Substitutions in a minibinder against a Flavobacterium lipocalin-like protein

The target is a lipocalin-like domain-containing protein from Flavobacterium.

Target sequence: MKNAKLLLGLFAAAAIFSSCSGDDDAGSSTSAPLEGKWFYSKSGIAASGQEVLLDYDEHQSGCSKDYVEFVAGGVFNDVDYYTSECAFTNDASTWTRSGNTITIGTGANAEIATIVVLDNSTLKITSTDEEMPGAQFVSVYTRQ

Starting binder sequence: SPQALYRMYMSRVRRMRKALRREGVPFELVKPFLRRLGDRLAKKTGDPEKAAALRAKMERFLQRVAAE

The predicted pose of the binder on its target:
């Protein structure tokens, strides 16, 4: 079975405001900082020119939202709260970035993601999987 | 609770199938995504044995929906 990673373990729905309306160049830009926490918001797939996303509704009430975190220096955290006392897991790894490509982990198990939106409020990334030819996983996170 | 997580999973799978039918996308194409959804929900049990049992239940449901 393919290992679940940052992109593969995400949930959420519906593409919202693509920059197709032409807000300004910053609206379609990937120039905002990647570093810091990004909270789970939506995930799903893109296929056949369509995008089908589900909202992430697995946050633990009374706790921080679940998040991923790109720490300056290359630490990657994937944090999941699972009790009302805010017990959590952290699937820690490493990250690097080259242009709009993020690599999570190293070696044969590394996960490769493409940044499609990165602005001050939204991170949207995609990845492929050999079991889904012609389709992509889509993950959307928010800064808050 | 595992039961609440399973109900959530069933709801997400049914919603996804409905959206795929509307868009003409084959259900087989999203099965890897739905398995990863199940894996993340199962982690919410906080117990490896409960998580494994829940994943097995989710897989049986997924196969049932795929055969419809």
């Amino acid at each position: 079975m393919k290992n679940a990673k940052l992109l593969l373990g995400l949930f959420a729905a519906a593409a919202i405001f693509s920059s197709c309306s032409g807000d300004d160049d910053a609206g379609s830009s990937t120039s905002a900082p990647l570093e810091g926490k990004w909270f789970y918001s939506k995930s799903g797939i893109a296929a056949s020119g369509q995008e089908v996303l589900l909202d992430y509704d697995e946050h633990q009430s009374g706790c921080s939202k679940d998040y991923v975190e790109f720490v300056a220096g290359g630490v990657f955290n994937d944090v999941d709260y699972y009790t009302s006392e805010c017990a959590f897991t952290n699937d820690a790894s490493t990250w690097t970035r080259s242009g709009n490509t993020i690599t999570i982990g190293t070696g044969a198990n590394a996960e490769i993601a493409t940044i499609v939106v990165l602005d001050n409020s939204t991170l949207k990334i995609t990845s492929t999987d050999e079991e889904m030819p012609g389709a992509q996983f889509v993950s959307v996170y928010t800064r808050q | 609770s595992p039961q609440a997580l399973y109900r959530m999973y069933m709801s997400r799978v049914r919603r996804m199938r409905k959206a795929l039918r509307r868009e003409g996308v084959p259900f087989e194409l999203v099965k890897p995504f739905l398995r990863r959804l199940g894996d993340r929900l199962a982690k919410k049990t906080g117990d490896p044995e409960k998580a494994a049992a829940l994943r097995a239940k989710m897989e049986r449901f997924l196969q049932r929906v795929a055969a419809e």

Every structure and effect reported here comes from a computed prediction of the interface, not from measurement.

1. The first mutant changes F to L at position 33, in binder helix 2, and its predicted binding falls far short of the starting design's. F33 lies against target S43, G44, I45 and F137, whereas the mutant cannot be placed reliably on the target. Leucine is also hydrophobic, but it probably cannot cover this patch as a broad, flat ring does. The starting design remains the current lead.

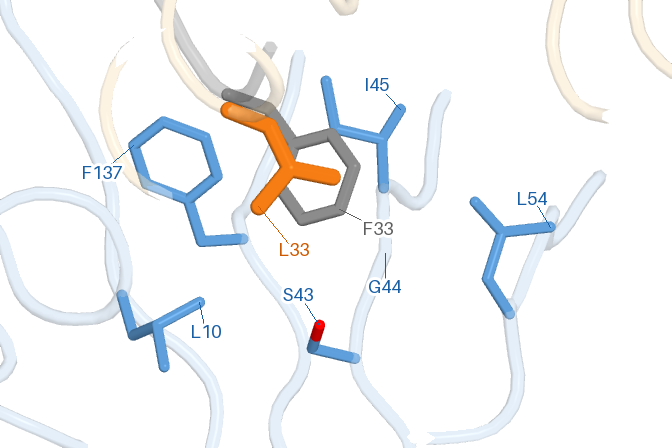
F to L at position 33, with the old side chain gray, the new one orange and target residues, including S43, G44, I45 and F137, blue. Throughout, dashed lines are the polar contacts of just the one model drawn; the text follows the consensus of the predictions, so the two can differ.

2. Substituting R to F at position 40, in helix 2, makes predicted binding much weaker. R40 forms a salt bridge with target D78, hydrogen bonds to target Y40 and Y56, and rests against the Y40 side chain. The mutant has no dependable binding mode. A phenyl ring offers neither charge nor hydrogen bond donors, which likely explains why it suits this site poorly despite the aromatic neighbours.

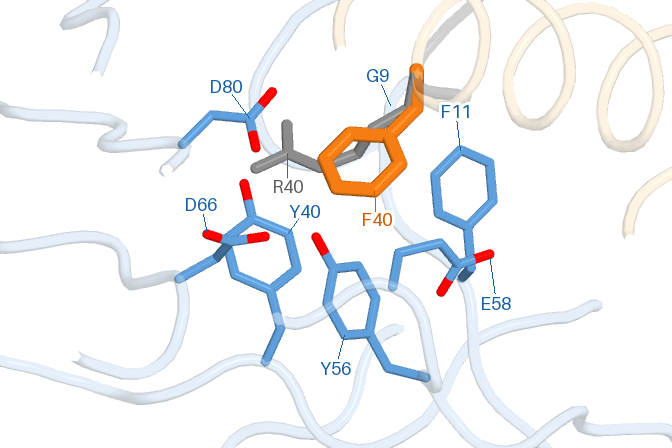
R to F at position 40, overlaid on the lead's pose, with target Y40, Y56, D66 and D80.

3. Introducing R to L at position 12 and L to I at position 20, both in helix 1, is expected to lower binding sharply. In the lead, R12 pairs with target D57, hydrogen bonds to the backbone of target D55 and leans on target L54, while L20 touches target V52. The mutant's position on the target is uncertain. Loss of the polar contacts of R12 is a plausible cause, but the substitutions are not tested separately.

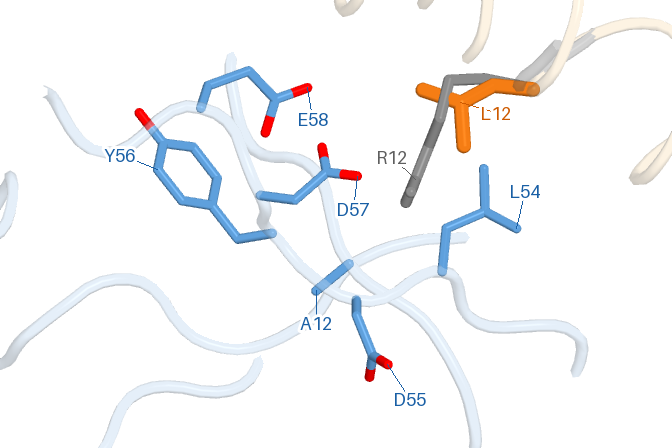
R to L at position 12, overlaid on the lead's pose, with target L54, D55 and D57.

4. This mutant combines R to L at position 36 with L to W at position 37, in helix 2. Per the model, binding moves far downward from the current lead. R36 forms a salt bridge with target D129 and lies against target F137, while L37 only grazes target E58. No well-defined complex emerges for the mutant. The lost charge, the added bulk of tryptophan, or both could be responsible.

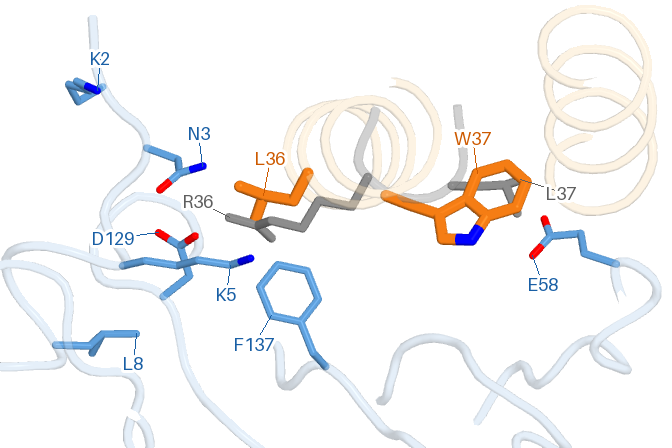
R to L at position 36 and L to W at position 37, with target E58, D129 and F137.

5. With G to H at position 46, in a loop, and Q to R at position 63, in helix 3, predicted engagement of the target persists about unchanged. G46 scarcely reaches target Y82, whereas H46 rests on it and hydrogen bonds to it. Position 63 has no lasting target contact in either form, and binder R15 loses its contact with target L54. The gain and loss may offset each other, or both may matter little. Neither substitution is kept.

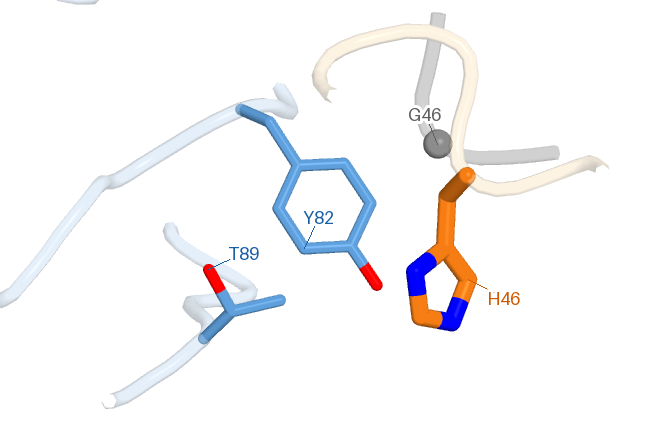
G to H at position 46, with target Y82 and T89.

6. Changing R to V at position 40 probably leaves the binder holding the target far less tightly, according to the prediction. No reliable placement is found. Valine is short and nonpolar, and cannot reproduce the bonds from arginine to target Y40, Y56 and D78. Together with mutant 2, this suggests that the site needs a long, positively charged hydrogen bond donor.

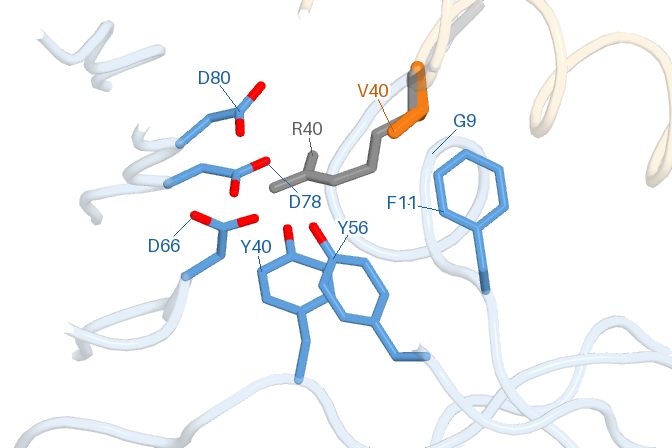
R to V at position 40, overlaid on the lead's pose, with target Y40, Y56 and D78.

7. The mutant with A to K at position 19 and E to Q at position 23, both in helix 1, outperforms the current lead in predicted binding. A19 only brushes target V52, but the longer K19 lies across target V52 and L54. E23 rests on target V52, whereas Q23 hydrogen bonds to target Q50, including through the backbone. Both changes also make the binder more positive, which may suit this acidic target. Their separate contributions are unknown, and both pass into the new lead.

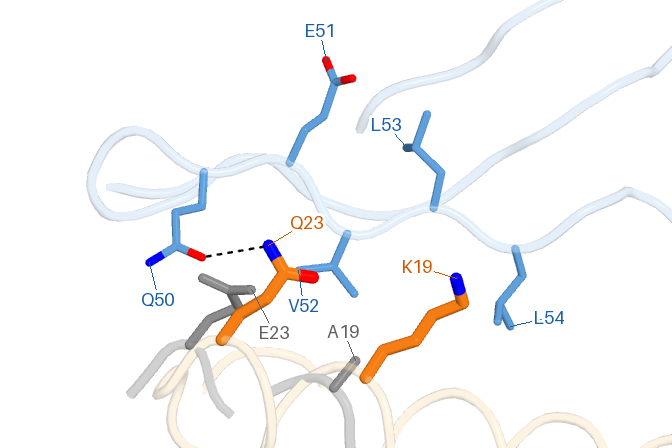
A to K at position 19 and E to Q at position 23, with target Q50, V52 and L54.

8. Substituting V to A at position 30, in helix 2, makes predicted binding much stronger. V30 sits against target I45, which A30 hardly reaches. Elsewhere, binder V25 gains contact with target Q50 and binder F33 with target L54, although Q23 loses its backbone hydrogen bond with target Q50. The smaller side chain may let the surrounding residues settle closer to the target's strands. This mutant becomes the current lead.

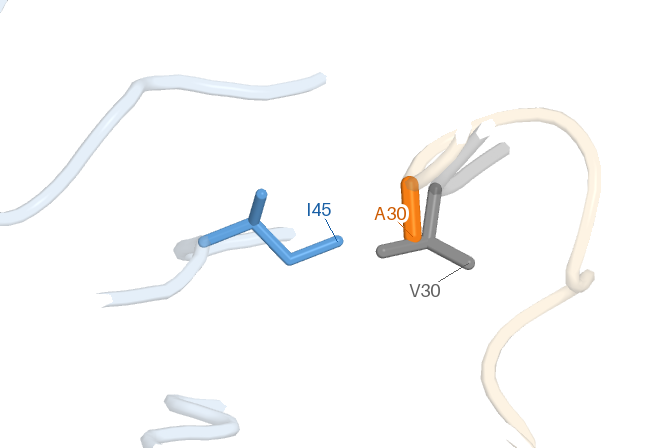
V to A at position 30, with target I45.

9. Introducing V to S at position 25, L to Y at position 29 and A to F at position 30 is predicted to lower binding greatly. In the lead, loop residue V25 touches target Q50, and in helix 2, L29 meets target A135 while A30 skims target I45. The mutant has no trustworthy placement. Crowding by F30 would agree with mutant 8, but the other two substitutions may also contribute.

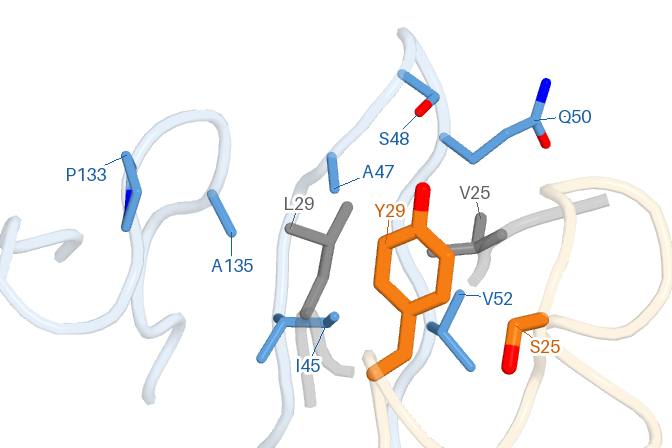
V to S at position 25 and L to Y at position 29, overlaid on the lead's pose, with target I45, Q50 and A135.

10. Per the model, binding after R to E at position 36 moves steeply downward relative to the current lead. In this lead, R36 lies against target F137 and forms its salt bridge with target E111, in place of D129. The mutant's binding mode is unresolved. Glutamate would bring a negative charge near both acidic residues, so repulsion is a likely cause. Mutant 4 is also consistent with a preference for arginine here.

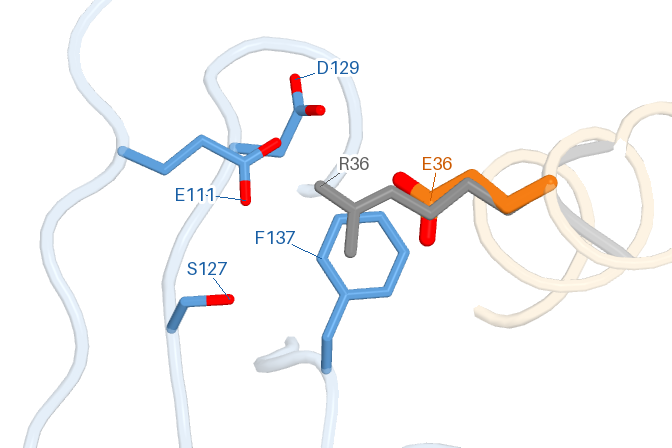
R to E at position 36, overlaid on the lead's pose, with target E111, D129 and F137.

11. With L to I at position 20, in helix 1, and P to K at position 32, in helix 2, modelled engagement of the target wanes sharply. L20 touches target V52, and P32 nestles against target E131, M132 and F137, but neither replacement keeps a stable contact. The binder shifts, losing the hydrogen bonds from Q23 to target Q50 and from R40 to target Y56. Either substitution could disturb the fit. I20 also appears in mutant 3, but in neither case is it tested alone.

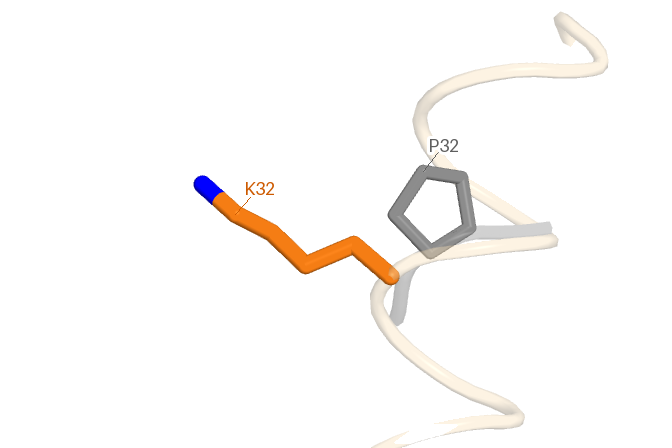
P to K at position 32, with the earlier binder overlaid on the mutant's pose.

12. Changing A to V at position 30 and L to F at position 41, both in helix 2, probably leaves the binder far less tightly bound, as modelled. V30 again presses on target I45, and F41 contacts target E58 as L41 does. Binder R15 gains a salt bridge with target D57, Q23 regains its backbone hydrogen bond with target Q50, and R36 touches target L6, yet V25 loses target Q50. This partly reverses the changes in mutant 8, suggesting that valine accounts for some of the decline. The effect of F41 is not isolated.

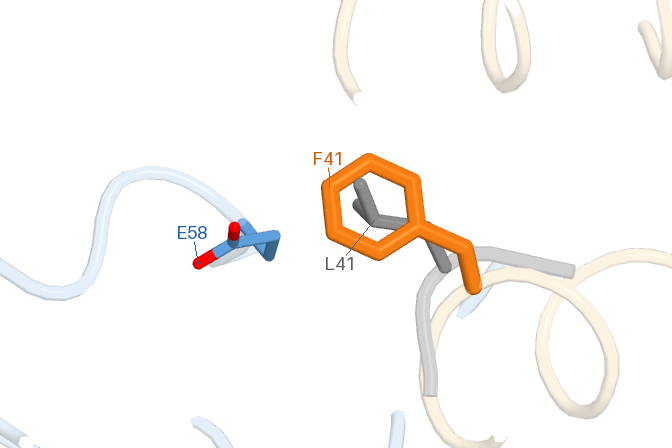
L to F at position 41, with target E58.

13. This mutant carries R to K at position 12, R to E at position 15 and K to R at position 18, all in helix 1. Its predicted binding surpasses that of the current lead. K12 preserves the arginine's contacts with target L54, D55 and D57, E15 still rests on target L54, and position 18 has no regular target contact before or after. Binder K19 loses contact with target L54, and Q23 loses its hydrogen bond to target Q50. These contacts do not explain the gain. All three substitutions enter the new lead.

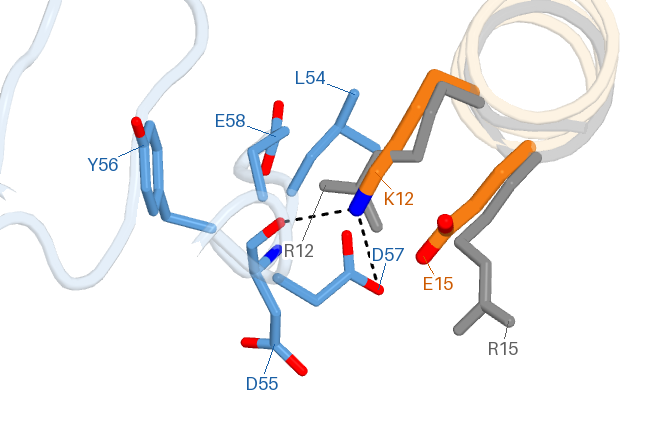
R to K at position 12 and R to E at position 15, with target L54, D55 and D57.

14. Substituting A to V at position 30 and P to L at position 32 makes predicted binding weaker. V30 restores the closer contact with target I45. L32 keeps the proline's contacts with target M132 and F137 but exchanges target E131 for D129. The decline fits the preference for alanine at position 30 seen in mutant 8, so the mutant says little about leucine at position 32 by itself.

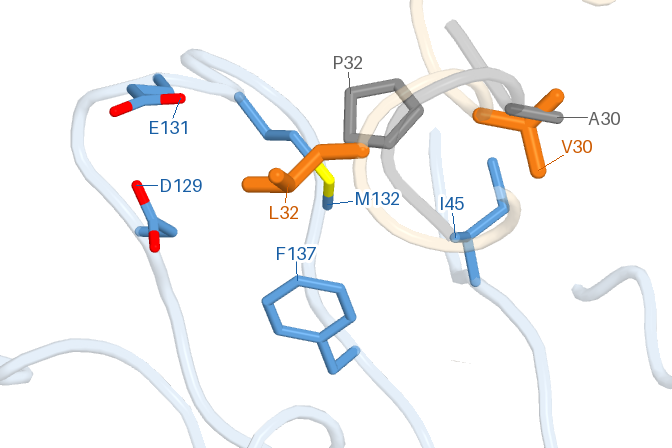
A to V at position 30 and P to L at position 32, with target I45, D129, E131, M132 and F137.

15. Introducing K to E at position 44, in helix 2, is expected to lower binding. K44 forms salt bridges with target D66 and D80, hydrogen bonds to the backbones of target E58 and Y81, and lies against target E58, D80 and Y82. E44 still touches D80 and Y82, but it loses the salt bridges and hydrogen bonds and puts a like charge beside D80. This acidic site appears to favor a positive side chain.

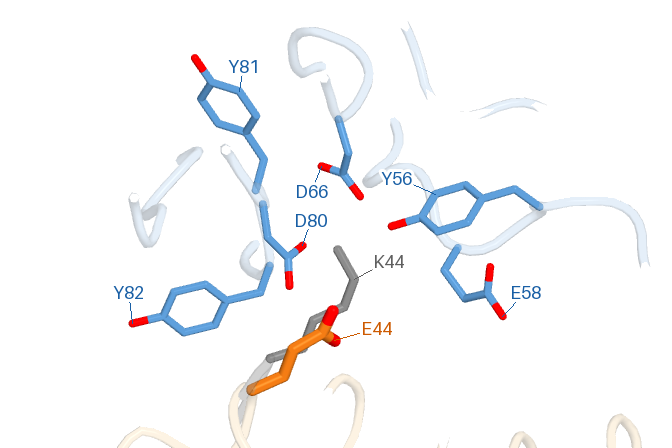
K to E at position 44, with target E58, D66, D80, Y81 and Y82.

16. This mutant combines Q to A at position 23, in helix 1, with A to R at position 53 and K to R at position 57, in helix 3. Per the model, binding moves neither appreciably up nor down from the current lead. Q23 touches target Q50 and V52, while A23 retains only Q50. Neither helix 3 position makes a persistent target contact before or after. The glutamine side chain seems dispensable in this lead, although compensation by the arginines cannot be excluded. The substitutions are not kept.

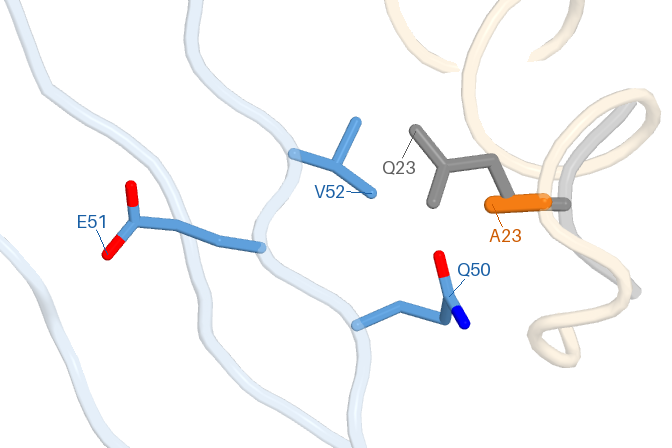
Q to A at position 23, with target Q50, E51 and V52.

The best design overall is mutant 13, which has a confidently modelled interface and is predicted to bind far better than the start. It carries R to K at position 12, R to E at position 15, K to R at position 18, A to K at position 19, E to Q at position 23 and V to A at position 30.

Final binder sequence: SPQALYRMYMSKVREMRRKLRRQGVPFELAKPFLRRLGDRLAKKTGDPEKAAALRAKMERFLQRVAAE

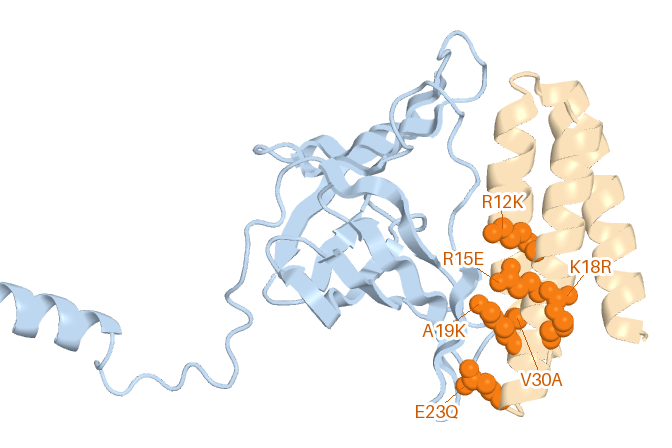
The whole final complex, with the target pale blue, the binder pale orange and the side chains that differ from the start shown as orange spheres.

Against this target, the predictions favor a helix 2 that combines an aromatic anchor with positive side chains. Single substitutions support phenylalanine at position 33 against target S43, G44, I45 and F137, and arginine at position 36 near target E111, D129 and F137. They also support arginine at position 40 for target Y40, Y56 and D78, and lysine at position 44 for target D66 and D80. Position 30, beside target I45, does best with a small alanine. Binder P32 and L41 add packing and K43 pairs with target D91, though none of these is tested alone.

In helix 1, the favored designs have lysine or arginine at position 12 for target D55 and D57, with M16, K19 and L20 covering the hydrophobic patch at target V52 and L54. This guidance is less certain, since it rests on modelled contacts and combined substitutions. Positions 15 and 23 and the sampled helix 3 sites appear more tolerant. The predictions argue against reversing the charge at position 36 or 44, placing a nonpolar residue at position 40, trading the ring at position 33 for leucine, or enlarging position 30, even when the larger side chain adds a contact.